Swaps in a nanobody against a Kitasatospora SseB domain protein

The target was an SseB protein N-terminal domain-containing protein from Kitasatospora, and the sequence used may be just one domain of it. The site was a largely hydrophobic patch of beta strands, bordered by a helix and several loops.

Target sequence: MPGAELAERLVALHEGQIDSARVVLEFRRSAVLVPTRGGEPLAADLGGVQWLYAFTGEDALMRYAQAGELGPEVPYLTVYGWRLMDVAVPAMGVPAGVAVDVAGPAPFLLPPVRGVVPDAVAVDRG

Starting nanobody: QVQLVESGGGLVQAGDSLRLSCAASGRISRTSPMGWFRQAPGKERERVASIWEAMGLTDYADSVKGRFTISRDNAKRTLYLQMNTLKPEDTAVYYCAAQRYGRYEYWGQGTQVTVSS

Predicted complex (target, then binder):
């Protein structure tokens, strides 16, 4: 069951029981679902950042798909979080992060900052 | 299938307020950002404000921070821009826009805002 422990960590974070550093670590070791269109990961653009979508499980992905009217079947890749942060984000060529469980009760952002993305592509240098 | 129509523009004095509205025909999803853009004569269109309601996030251009507020009423399928303490530099055509797949693909026709000194 990809992302089950991550989903629990996100709830704990939103309830104030753990900090974001623990969520980042759990994300990196979790398999997550990345929705695609034409073989490319879906993204959103906000605040000068491209946000790749990631989901902790099929239920989370379906909530997003229903809210976005994407139909009952959404193509996706299953990847480890570390590949998103260390490979996909740098490959974007622009400031990029990850938005987890969008349209769910416990959404989370992994911003392009040190400690979250590789230092070379982080937007905070101080 | 989403059509966006702006309203609420007009001619006002410096210091006045205006509230712009953007009515959407069709269903507006909270999963993607929406935004307000503006284009002054002879200038490039610029982002003024954006909202990603599903994530509880807003973003503003530096020139409007503290004066403008973006908001959304999902029941009425309407996006708003509250513009306070207007300046002549805010004179522009204002456009409502909605994203699809990381790009602003849906645009309104624009509403003129003119601020006289």
């Amino acid at each position: 069951m990809p992302g089950a422990e991550l989903a629990e960590r996100l709830v704990a974070l939103h309830e104030g029981q753990i900090d974001s550093a623990r969520v980042v670590l759990e994300f990196r070791r979790s398999a997550v679902l990345v929705p695609t269109r034409g073989g490319e990961p879906l993204a959103a653009d906000l605040g000068g950042v491209q946000w790749l979508y990631a989901f902790t499980g099929e239920d989370a992905l379906m909530r997003y798909a229903q809210a976005g009217e994407l139909g009952p079947e959404v193509p996706y890749l299953t990847v480890y979080g570390w590949r998103l942060m260390d490979v996909a984000v740098p490959a974007m060529g622009v400031p990029a992060g990850v938005a987890v469980d969008v349209a769910g009760p416990a959404p989370f952002l992994l911003p392009p900052v040190r400690g979250v993305v590789p230092d070379a592509v982080a937007v905070d240098r101080g | 299938q989403v059509q966006l129509v702006e309203s609420g523009g007009g001619l006002v004095q410096a210091g006045d307020s205006l509230r712009l509205s953007c009515a959407a025909s069709g269903r507006i999803s909270r999963t993607s950002p929406m935004g307000w853009f503006r284009q002054a004569p002879g200038k490039e269109r610029e982002r003024v404000a954006s909202i990603w309601e599903a994530m509880g996030l807003t973003d503003y251009a530096d020139s409007v921070k503290g004066r403008f507020t973006i908001s959304r009423d999902n029941a009425k399928r309407t996006l708003y821009l509250q513009m306070n303490t207007l300046k002549p530099e805010d004179t522009a055509v204002y456009y409502c826009a909605a994203q699809r797949y990381g790009r602003y693909e849906y645009w309104g026709q624009g509403t003129q805002v003119t601020v006289s000194s």

All structures and binding outcomes described here were computed, not measured. Residues are numbered sequentially along each chain, not by an antibody scheme.

In the starting model, the binder's CDR2 covered the hydrophobic patch around target L46, W51, Y53 and V102. CDR1 lay against the target helix at Y64 and A67, and CDR3 hydrogen-bonded to the strand backbone at target A43 and D45.

Round 1 made the swap Y101F in CDR3, where the tyrosine rested against target R37 and L42. The prediction flagged it as probably indistinguishable from the starting nanobody, which remained the working design. The phenylalanine kept both contacts and added target L70, suggesting that the hydroxyl contributed little.

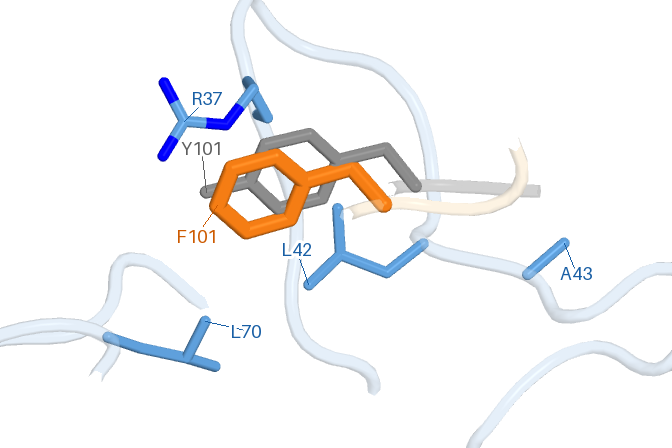
Y101F beside target R37, L42 and L70, with the old side chain in gray, the new one in orange and target residues in blue. The close-ups each come from a single predicted structure, whose polar contacts are dashed; the discussion ignores those that don't recur across predictions.

Round 2 combined W52V, M55W and G102K. In CDR2, W52 sat among target A44, L46, W51, Y53, A99 and V102, and M55 covered target V102, P107, F108 and L109. In CDR3, G102 shared a backbone hydrogen bond with target A43. Bearing these swaps, the binder was predicted to bind far less strongly, and they were dropped. V52 reached only target L46, while W55 took over the old tryptophan's partners and left the methionine's outer patch. K102 gained a salt bridge to target E40 and a backbone hydrogen bond to target Q50, but lost the bond to A43. A relocated tryptophan apparently could not make up for the losses, though no single swap can be blamed.

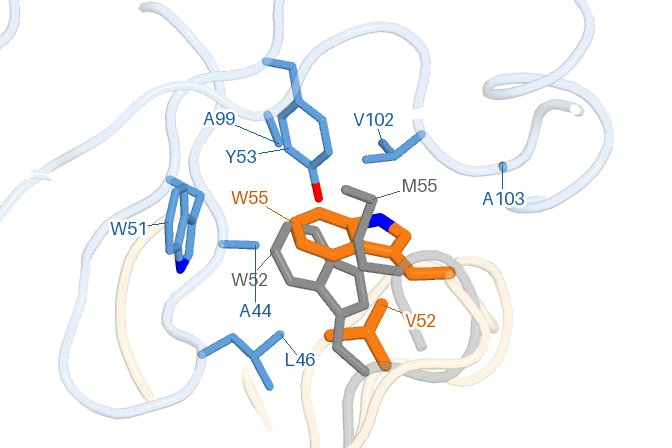
M55W and W52V among target A44, L46, W51, Y53 and V102.

Round 3 tried S29L, S50D and Y101F. S29 in CDR1 hydrogen-bonded to the backbone of target A67, S50 in CDR2 grazed target L46, and Y101 lay on target R37 and L42. With these swaps engineered in, the target was expected to find the binder a tighter partner, and all three entered the working design. D50 packed against target L46 and hydrogen-bonded to the backbone of target G47, despite the like charge of target D45 nearby. L29 only brushed target G68, F101 added target L70, and binder R27 lost its salt bridge to target E69. Since Y101F alone had been neutral, the new bond from D50 is a plausible source of the gain, but this round did not isolate it.

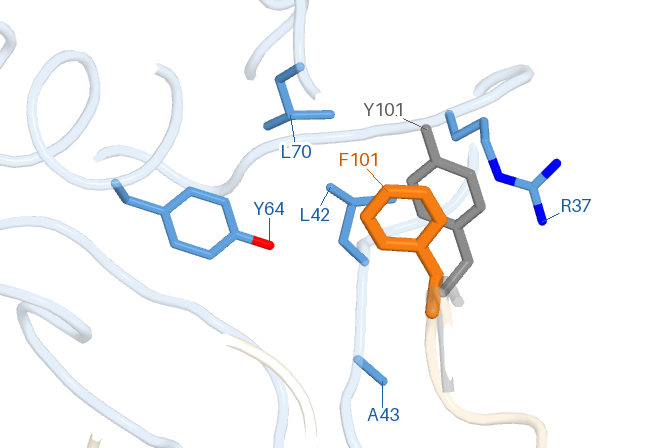
Y101F with target R37, L42, Y64 and L70.

Round 4 introduced M55F and L57F in CDR2. M55 lay on target V102 and P107 through L109, and L57 touched target L46 and L109. On this prediction, the pair made binding about the same, and it was not kept. Both rings retained the old contacts, with F55 adding target A99 and F57 adding target W51. This part of the patch seemed to accommodate larger hydrophobic groups without rewarding them.

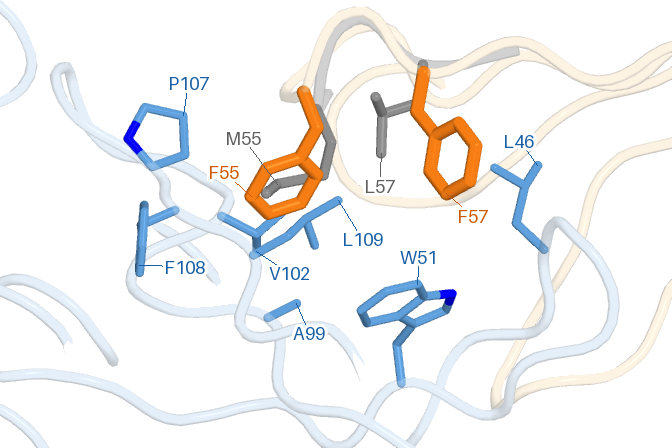
M55F and L57F against target L46, W51, V102, F108 and L109.

Round 5 paired M55W, on that same patch, with Q99Y in CDR3, where the glutamine lay against target D45 and hydrogen-bonded to its backbone. The pair was flagged as probably far looser than the working design and was discarded. The model could not place the binder reliably, so no contacts explain the result. Crowding by either large ring is one possibility.

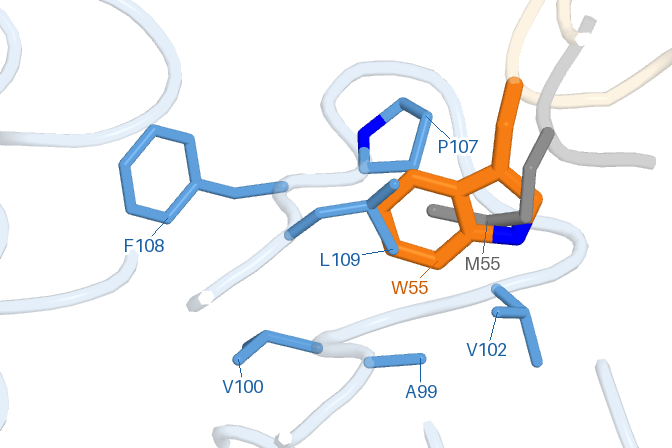
M55W with target A99, V102, P107, F108 and L109.

Round 6 tested W52M alone, replacing the tryptophan that spanned target A44, L46, W51, Y53, A99 and V102. Bearing this swap, the binder was computed to bind less strongly, so W52 stayed. The methionine kept target A44, Y53 and V102 but lost the rest, and the return of the salt bridge from binder R27 to target E69 did not compensate. A slim, flexible side chain probably could not cover this surface as the broad indole ring did.

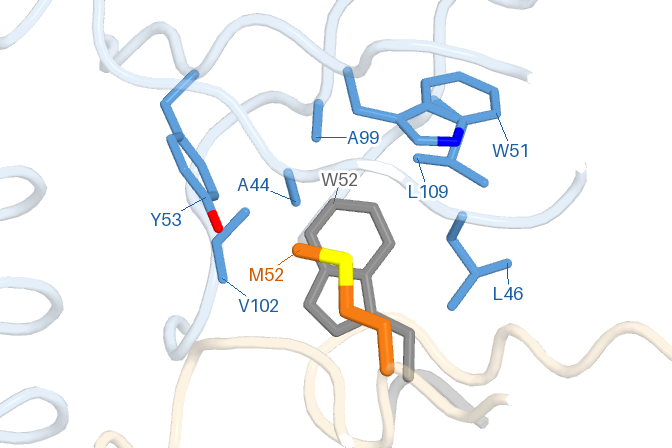
W52M among target A44, L46, W51, Y53, A99 and V102.

Round 7 made L29N and M55N. L29 had only a glancing contact with target G68, while M55 rested on target V102 and P107 through L109. With both engineered in, the target was expected to find the binder an essentially unchanged partner, and the working design stood. N29 settled against target G68, N55 only skimmed the patch, and binder F101 lost target L70. Unless the swaps offset each other, the methionine's packing mattered less than its many neighbors suggested.

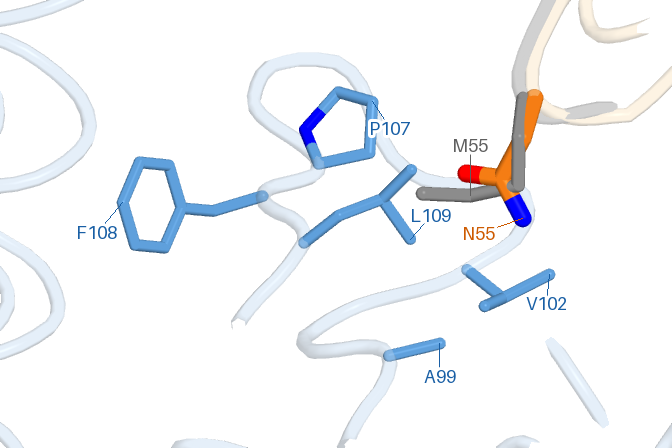
M55N near target A99, V102, P107 and L109.

Round 8 combined D59N in CDR2 with Y104W in CDR3. D59 sat against target G47, and Y104 just reached target D45. On this prediction, the swaps made binding stronger, and both were carried forward. N59 kept the same contact, while W104 packed against target D45 and hydrogen-bonded to it. The binder's framework R47 also gained a salt bridge to D45, although binder R100 came near the like charge of target R37. Fuller engagement of D45 may explain the gain, and removing the charge at binder position 59 may have freed R47, but the swaps were not tested separately.

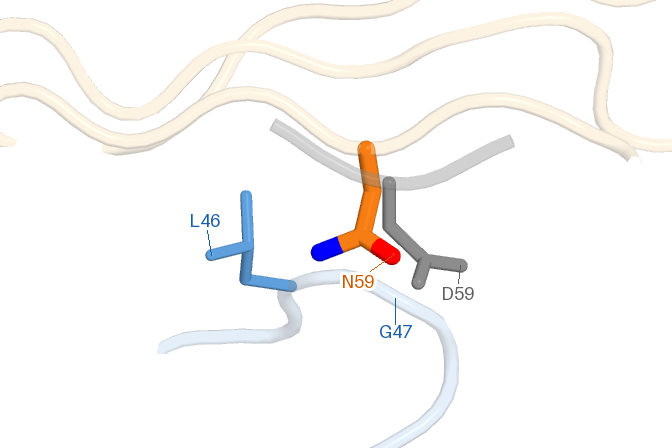
D59N beside target L46 and G47.

Round 9 changed CDR2 with D50F, I51Y and L57M. D50 touched target L46 and bonded to the G47 backbone, I51 grazed target L46, and L57 lay on target L46 and L109. The set was flagged as probably far looser and was not kept. No dependable bound structure emerged, so the cause is uncertain, although a phenylalanine side chain cannot make the aspartate's hydrogen bond.

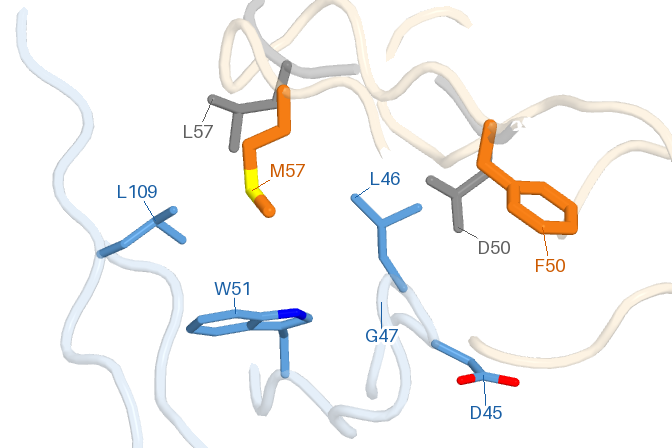
L57M and D50F with target D45, L46, G47, W51 and L109.

Round 10 tried R30W with W52M. R30 in CDR1 formed a salt bridge with target E69, and W52 covered the middle of the hydrophobic patch. Bearing both swaps, the binder was predicted to hold the target less strongly, and neither was retained. W30 traded the salt bridge for packing against target A67 and A103, and M52 touched only target L46 and Y53. As in round 6, losing the indole at position 52 could account for the result, leaving the effect of R30W unclear.

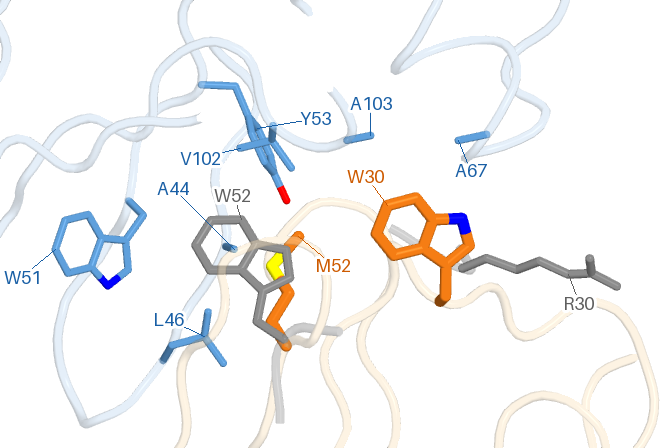
W52M and R30W with target L46, Y53, A67 and A103.

Round 11 made A54Y and W104K. A54 in CDR2 lightly touched target V102 and A103, and W104 packed against and bonded to target D45. With these engineered in, the target was expected to find the binder a looser partner, so they were set aside. Y54 rested on target A67 and A103, but K104 made no lasting contact, despite a charge complementary to D45. Losing the tryptophan's packing and hydrogen bond is a likely cause, though the tyrosine may have contributed.

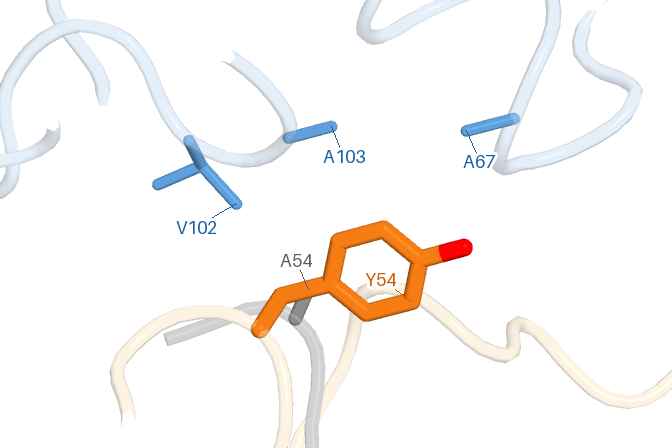
A54Y near target A67, V102 and A103.

Round 12 tested Q99E alone, at the glutamine that touched target D45 and bonded to its backbone. On this prediction, Q99E made binding stronger, and it joined the working design. The glutamate kept both interactions and added target A44. Elsewhere, binder A54 gained a backbone-to-backbone hydrogen bond with target A103, and binder M55 made contact with target F108. An acid next to an aspartate might look unfavorable, but glutamate preserves glutamine's shape and is a good acceptor for a backbone NH, which may have seated the binder better.

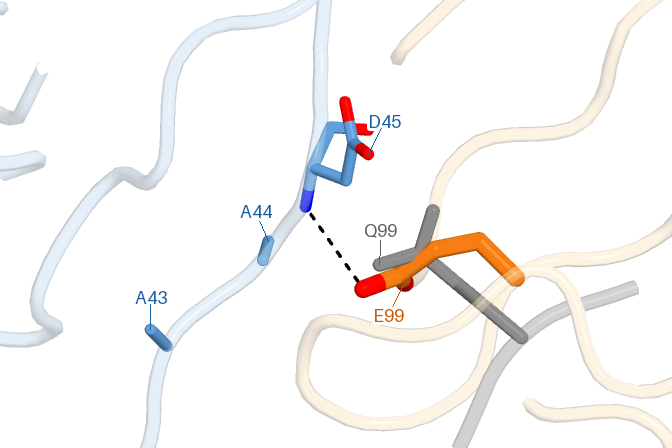
Q99E alongside target A43, A44 and D45.

Round 13 made the single swap D50I. The aspartate touched target L46, bonded to the backbone of target G47 and sat near the negative charge of target D45. D50I was flagged as probably far looser than the working design and was rejected. The isoleucine kept only the L46 contact, and binder T31 lost its packing against target Y64, A67 and G68. The hydrogen bond appeared to be worth more than relief from charge repulsion.

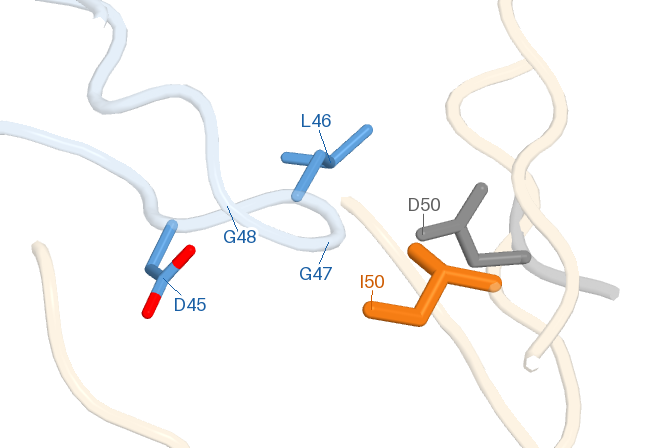
D50I beside target D45, L46, G47 and G48.

Round 14 restored two starting residues with D50S and F101Y. D50 held its bond to target G47, and F101 lay on target R37, L42 and L70. Bearing these reversions, the binder was predicted to bind far less strongly, and the working design was unchanged. Y101 kept the same partners, but S50 touched only target L46. The salt bridge from binder R47 to target D45 and the bond from binder A54 to target A103 also disappeared. Given the neutral exchange in round 1, D50S was the likelier cause, perhaps because serine was too short to reach the backbone.

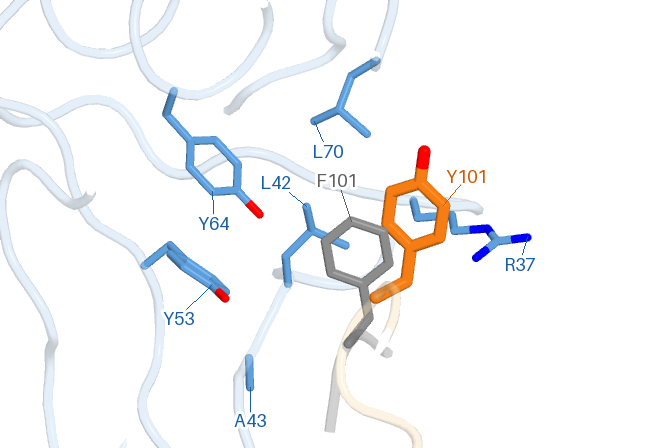
F101Y with target R37, L42, Y64 and L70.

Round 15 tested E99Y, where the glutamate lay against target A44 and D45 and bonded to the D45 backbone. On this prediction, E99Y made binding far weaker, and E99 stayed. The tyrosine touched both residues but made no hydrogen bond, and binder A54 lost its bond to target A103. Together with the glutamine and glutamate results, this suggested that the position needed a well-placed acceptor, and that packing alone was not enough.

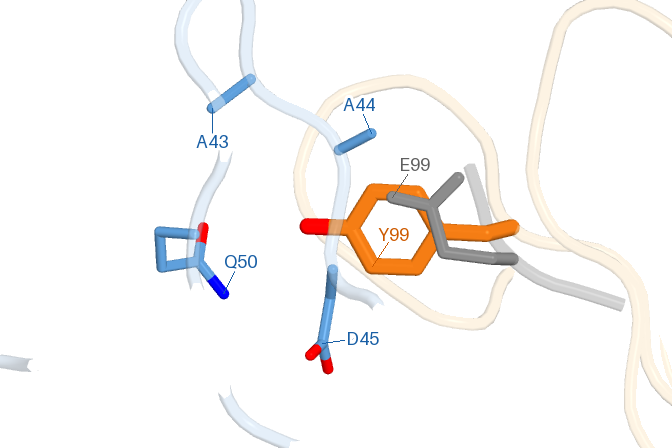
E99Y alongside target A43, A44, D45 and Q50.

The best design overall was the one from round 12, carrying S29L, S50D, D59N, Q99E, Y101F and Y104W. It was predicted to bind far better than the starting nanobody, with a confidently modelled interface.

Final nanobody: QVQLVESGGGLVQAGDSLRLSCAASGRILRTSPMGWFRQAPGKERERVADIWEAMGLTNYADSVKGRFTISRDNAKRTLYLQMNTLKPEDTAVYYCAAERFGRWEYWGQGTQVTVSS

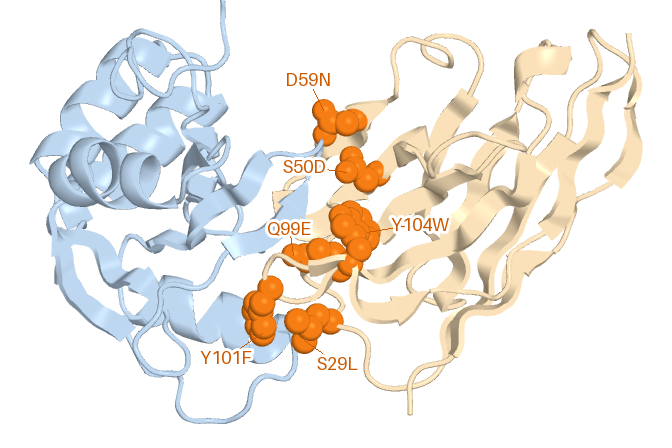
The whole final complex, with the target in pale blue, the binder in pale orange and side chains that differ from the start as orange spheres.

The predictions favored a binder with a broad aromatic ring on the hydrophobic patch and hydrogen bonds along target A43 through G47. That meant tryptophan at binder position 52, aspartate at 50 for the target G47 backbone, and glutamate at 99 for the target D45 backbone. Binder W104 and R47 engaged target D45, N59 lay on target G47 and G102 bonded to target A43, though none of these was tested alone. Binder position 101 accepted phenylalanine or tyrosine, and positions 29, 55 and 57 tolerated some changes in paired swaps.

The predictions argued against shrinking binder W52, putting a hydrophobic or shorter side chain at 50, or placing tyrosine at 99. Tryptophan at 55 and lysine at 102 or 104 appeared only in combinations predicted to bind more weakly, so they warrant caution. Extra hydrophobic contact and simple charge matching were poor guides here, since the favored design placed two acids near target D45, each bonded to the target's backbone.